The target was the MPN domain-containing protein from Ereboglobus luteus.

Target sequence: MRPFCAGAEVEKFWVLCLNRKNRLLKLVELSSGTATQALAGTREIFREALREGAVGIICAHNHPSGDPMPSAQDIQTTRRIREGAKVVGIDLIDHVIVGEAANDPAGAGWYSFKMAGLL

Starting nanobody sequence: QVQLVESGGGLVQVGGSLRLSCVVSGSNFSSYNVGWYRQAPGKRREMVADILSYGLTIYAGSVKGRFTISRDNAKKTSYLQMNNVKPEDTGVYYCRLSGRDDYWGQGTQVTVSS

All complexes were modelled, and every binding outcome was predicted from them rather than measured.

The variant with serine in place of binder Asn33 and methionine in place of Leu56 was a far weaker predicted binder than the starting design, the initial baseline. Asn33 in CDR1 had grazed target Trp110 and Met115, while Leu56 in CDR2 had rested against target Phe4 and Val96. No reliable complex emerged to show which change mattered.

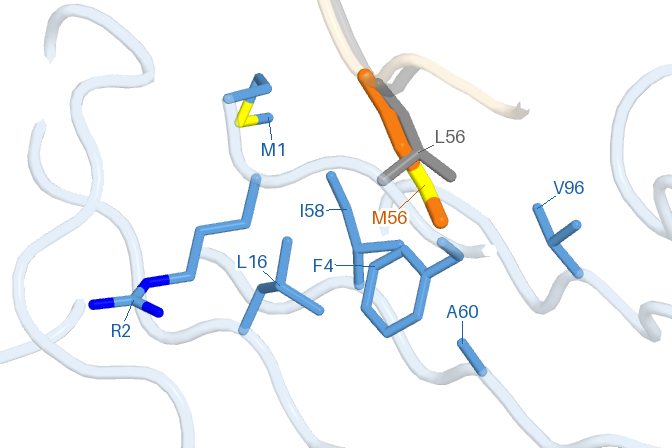
Methionine in place of Leu56, overlaid on the earlier pose near target Phe4 and Val96, with the old side chain gray, the new one orange and target residues blue. The close-ups each come from a single predicted structure, whose polar contacts are dashed; the text counts only contacts that most of the models share.

Modelling indicated that phenylalanine in place of Leu56 and aspartate in place of Ser98 greatly weakened the interface, leaving its geometry uncertain. Ser98 in CDR3 had lain at the edge of target Trp110 and Met115, a nonpolar patch that may accommodate a charge poorly.

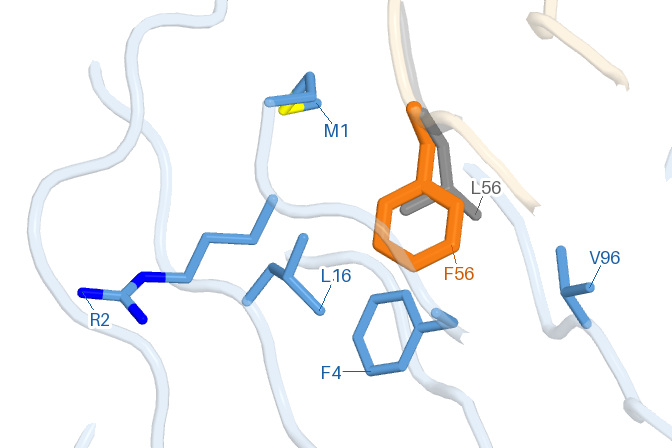
Phenylalanine in place of Leu56, overlaid on the earlier pose near target Phe4, Leu16 and Val96.

Glutamate in place of Thr57 and alanine in place of Ile58 severely impaired predicted binding. Thr57 had shared a backbone hydrogen bond with target Phe4, and binder Ile58 had leaned on target Trp110. Alanine may have been too short to cover that ring, although the variant could not be placed reliably.

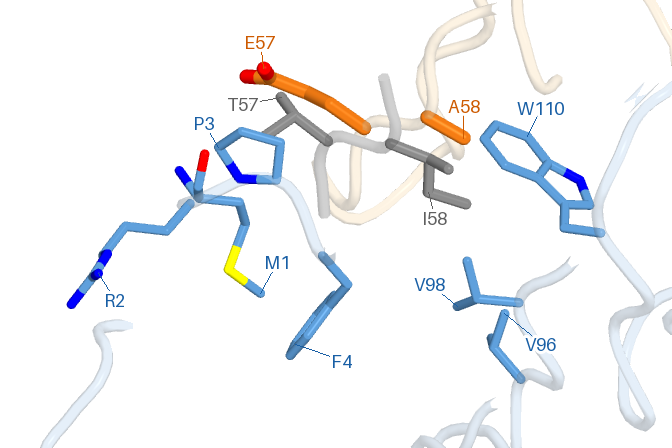
Glutamate and alanine in place of binder Thr57 and Ile58, near target Pro3, Phe4 and Trp110.

The variant with leucine in place of Tyr54 and tryptophan in place of Gly55 was predicted to bind more weakly than the baseline. Tyr54 had fitted against target Ile58, Ile93 and Asp94, hydrogen bonding to the aspartate, whereas leucine held no stable contact. Trp55 reached target Met1, Leu18, Asn22 and Arg23, but Thr57 lost target Pro3. The new contacts apparently did not offset the losses.

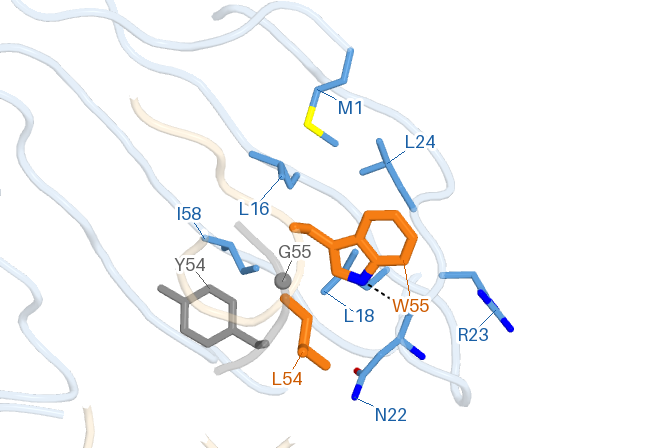
Leucine and tryptophan in place of Tyr54 and Gly55, near target Leu18, Asn22, Arg23 and Ile58.

In the model, phenylalanine in place of Tyr54 and lysine in place of Tyr59 weakened the interface sharply, and no dependable arrangement was found. Phenylalanine lacked the hydroxyl suited to bonding with target Asp94. Tyr59 had lain against target Pro3, with backbone bonds to Phe4 and Ala6, so either substitution could have been responsible.

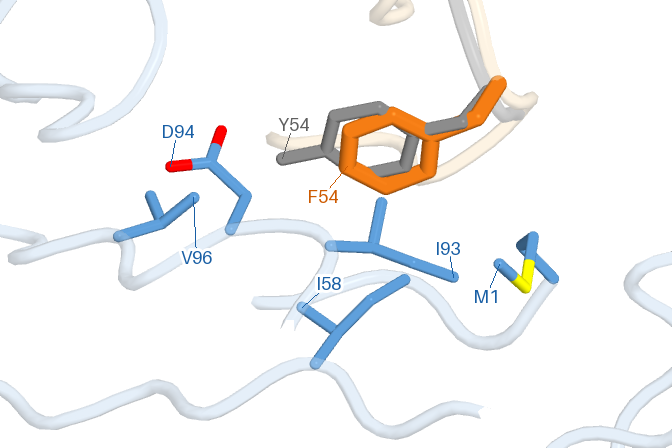
Phenylalanine in place of Tyr54, overlaid on the earlier pose near target Ile58, Ile93 and Asp94.

Glycine in place of both Asp50 and Tyr59 greatly reduced expected binding and left the complex unresolved. Asp50 had hydrogen bonded to target Trp110. Removing both side chains may have loosened CDR2 as well as its hold on target Trp110 and Pro3.

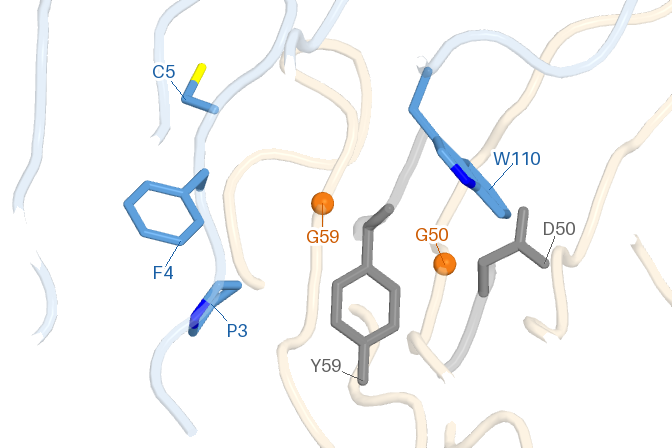
Glycine in place of Asp50 and Tyr59, near target Pro3, Phe4 and Trp110.

The variant with tryptophan in place of both Asn33 and Thr57 was a much weaker computed binder than the baseline. The large rings may have crowded target Trp110 and Pro3, respectively, but no trustworthy structure was available to confirm this.

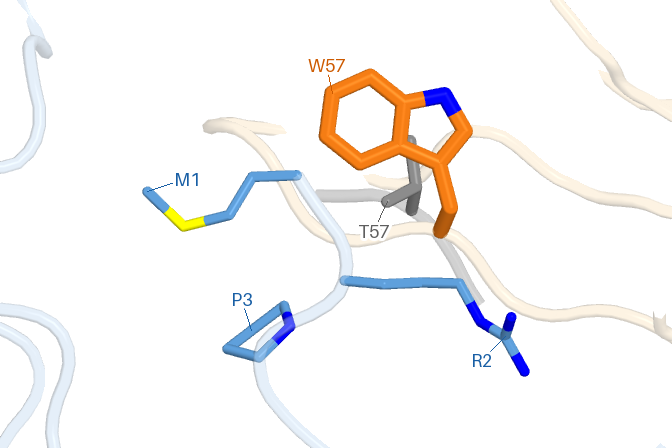
Tryptophan in place of Thr57, near target Met1, Arg2 and Pro3.

The calculations indicated that phenylalanine in place of Tyr54 and tyrosine in place of binder Ile58 greatly weakened the interface. The binding geometry was uncertain, but loss of the hydroxyl near target Asp94 and added bulk beside target Trp110 were both plausible causes.

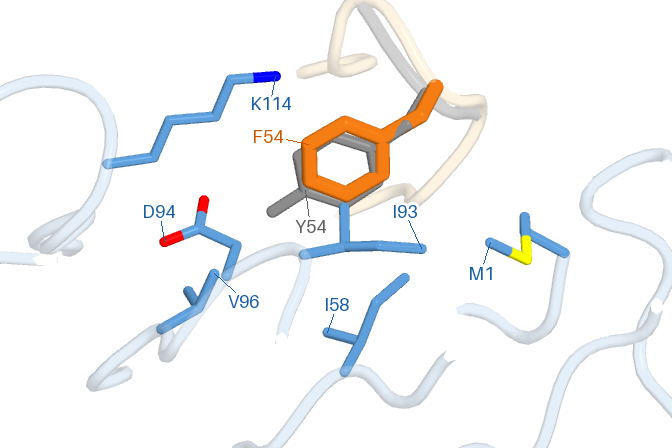
Phenylalanine in place of Tyr54, overlaid on the earlier pose near target Ile93, Asp94 and Lys114.

Phenylalanine in place of Tyr54 and valine in place of binder Ile58 also severely impaired predicted binding, with no credible complex, although both changes were conservative. Every variant with Phe54 had fared badly, suggesting that the bond to target Asp94 mattered, though the substitution was never tested alone.

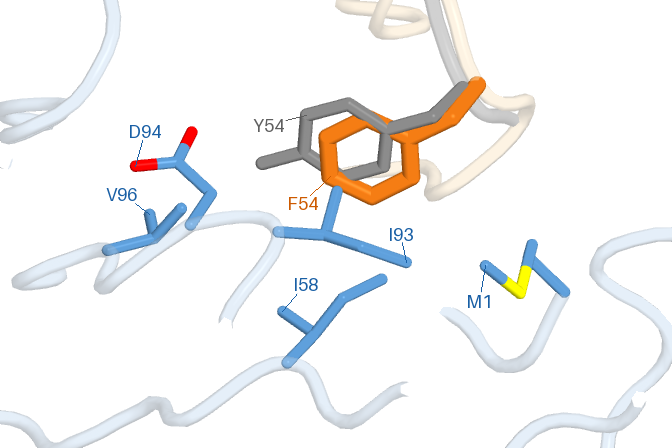
Phenylalanine in place of Tyr54, overlaid on the earlier pose near target Ile93, Asp94 and Val96.

The variant with alanine in place of Asn33 and isoleucine in place of Ser98 was a stronger predicted binder and became the baseline. Where the polar residues had only brushed the surface, Ala33 settled against target Trp110 and Met115, and Ile98 against target Ala108 and Trp110. Better nonpolar coverage probably outweighed the framework contacts lost by Tyr37 and Met47 around target Gly107 and Ala108.

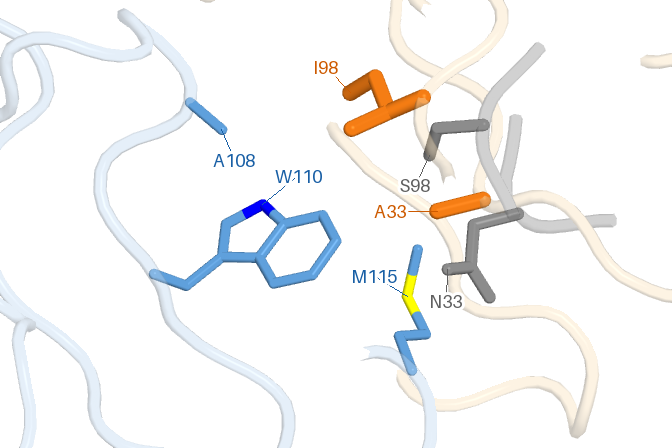
Alanine and isoleucine in place of Asn33 and Ser98, near target Ala108, Trp110 and Met115.

Modelling indicated that glutamine in place of Ala33, tyrosine in place of Leu52 and serine in place of Thr57 weakened the interface drastically, with no reliable placement. Ala33 and Leu52 had both adjoined target Trp110, where larger, more polar groups may not have fitted. Thr57 had made only marginal contact in this baseline.

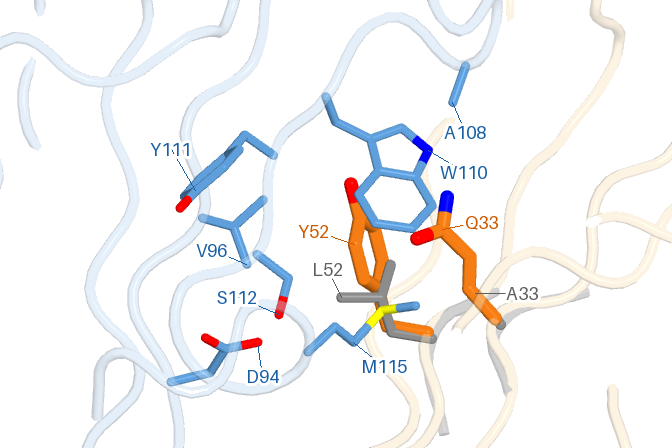
Glutamine and tyrosine in place of Ala33 and Leu52, overlaid on the earlier pose near target Trp110 and Met115.

Leucine in place of Gly55, glutamate in place of Thr57 and leucine in place of Arg96 greatly lowered expected binding and gave no convincing complex. Gly55 had lacked a stable contact, Thr57 had skimmed target Arg2 to Phe4, and Arg96 had brushed target Ala106 to Ala108. These faint contacts did not explain the result.

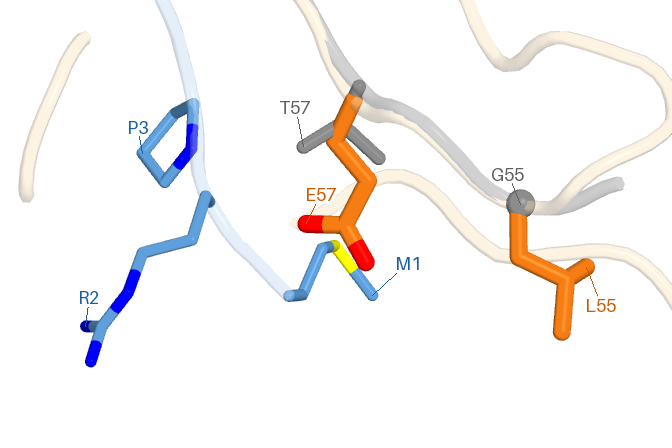
Leucine and glutamate in place of Gly55 and Thr57, overlaid on the earlier pose near target Met1, Arg2 and Pro3.

The variant with serine in place of both Asp50 and Asp101 and isoleucine in place of Thr57 was predicted to bind more strongly and became the baseline. Ser50 kept the hydrogen bond and packing with target Trp110, perhaps at a lower cost of burial than a charged group. Ile57 touched the target only lightly, and position 101 still made no lasting contact. Elsewhere, Tyr37 regained target Ala108 and bonded to its backbone, while Leu56 reached target Met1. No single substitution could be credited.

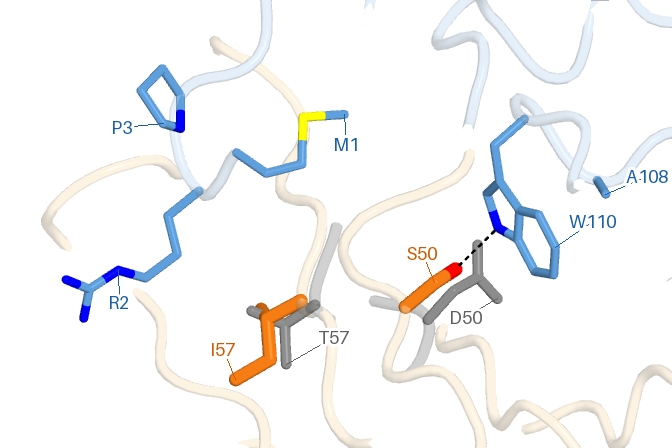
Serine and isoleucine in place of Asp50 and Thr57, near target Met1, Arg2 and Trp110.

In the model, aspartate in place of Ser53 and glycine in place of Tyr59 strengthened the interface, and both were carried forward. Ser53 had lacked a steady partner, whereas Asp53 formed a salt bridge with target Lys114. Gly59 made a backbone hydrogen bond with target Phe4, which Tyr59 had by then only grazed. The earlier double-glycine result may therefore have reflected Gly50 or the different surrounding sequence.

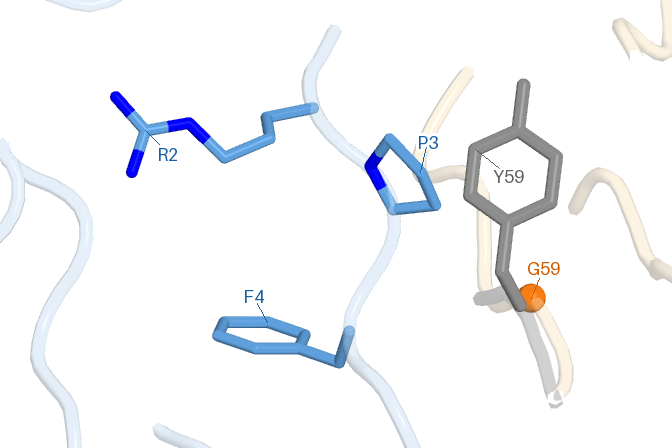
Glycine in place of Tyr59, near target Arg2, Pro3 and Phe4.

Glutamate in place of Asp53 and proline in place of both Leu56 and Ile57 severely impaired computed binding, leaving no dependable structure. Leu56 had rested on target Val96, and Ile57 had paired with the backbone of target Phe4. Proline, being rigid and lacking an amide hydrogen, may have disrupted that pairing, and the longer glutamate may have met target Lys114 less well.

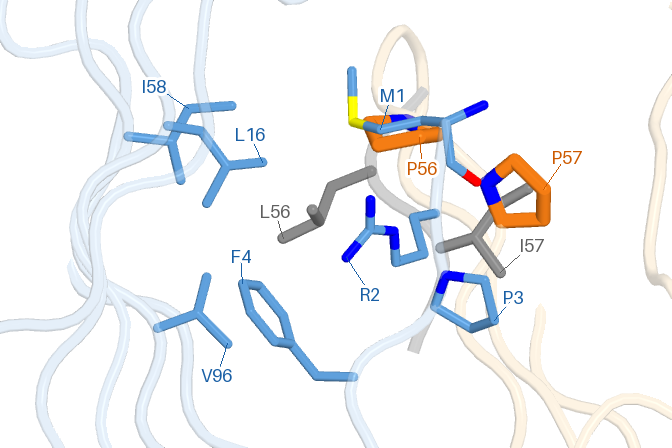
Proline in place of Leu56 and Ile57, overlaid on the earlier pose near target Pro3, Phe4 and Val96.

The variant with aspartate in place of Leu52, asparagine in place of Tyr54 and tyrosine in place of Gly55 was a far weaker predicted binder than the baseline. Its position was uncertain, but it probably suffered from a charge beside target Trp110 and loss of the ring that had spanned target Ile58, Ile93, Asp94 and Lys114.

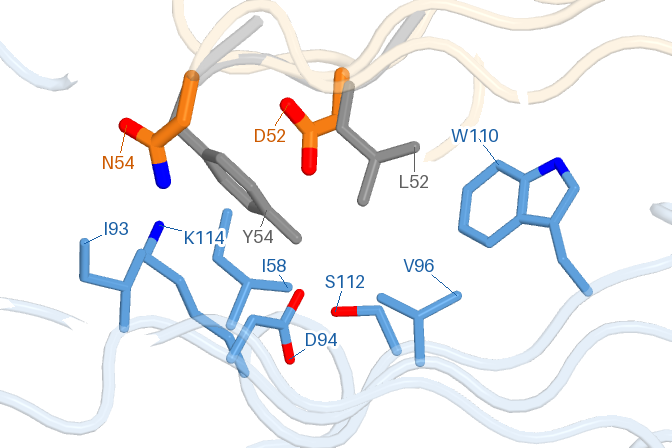
Aspartate and asparagine in place of Leu52 and Tyr54, overlaid on the earlier pose near target Asp94, Trp110 and Lys114.

The calculations indicated that tryptophan in place of Leu52, alanine in place of Gly55 and isoleucine in place of Gly99 greatly weakened the interface, with no reliable geometry. Tryptophan may have been too large beside target Trp110. The glycines had scarcely reached target Met1 and Met115, respectively, but could have supported the loop shapes.

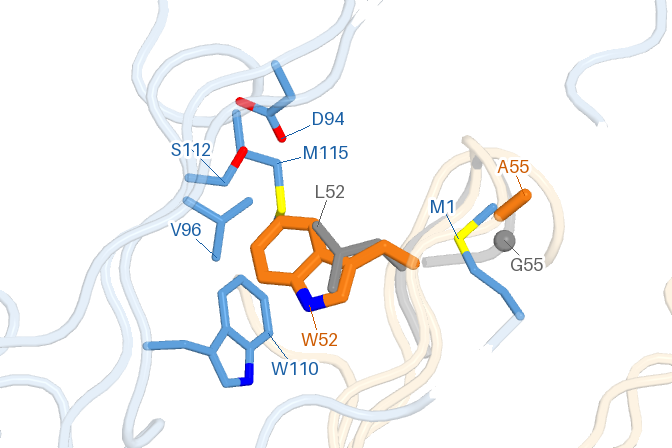
Tryptophan and alanine in place of Leu52 and Gly55, overlaid on the earlier pose near target Met1, Val96 and Trp110.

The best design combined Ala33, Ser50, Asp53, Ile57, Gly59, Ile98 and Ser101. It was predicted to bind far better than the starting design, with a confidently modelled interface.

Final sequence: QVQLVESGGGLVQVGGSLRLSCVVSGSNFSSYAVGWYRQAPGKRREMVASILDYGLIIGAGSVKGRFTISRDNAKKTSYLQMNNVKPEDTGVYYCRLIGRSDYWGQGTQVTVSS

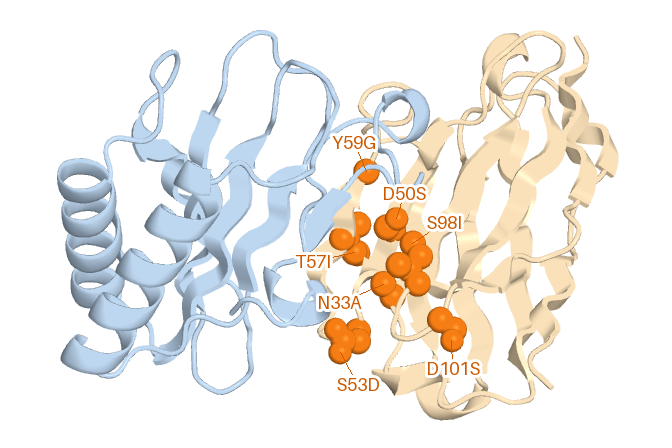
The final complex, with the target pale blue, the binder pale orange and side chains that differ from the start as orange spheres.

Overall, the predictions favored aliphatic side chains around target Trp110 and Met115, supplied by binder Ala33, Leu52, Ile58 and Ile98, with a small hydrogen-bonding residue at position 50. They also favored Tyr54 against target Asp94, Asp53 opposite target Lys114, Leu56 on target Val96, and a backbone at positions 57 and 59 able to pair with target Phe4. Binder Tyr37 and Arg96 added hydrogen bonds to the target backbone from Ala106 to Ala108. Disfavored variants replaced Tyr54 or Leu56, introduced large rings or new charges beside target Trp110, or put prolines in CDR2. Because substitutions were always combined, these preferences for individual positions remained inferences.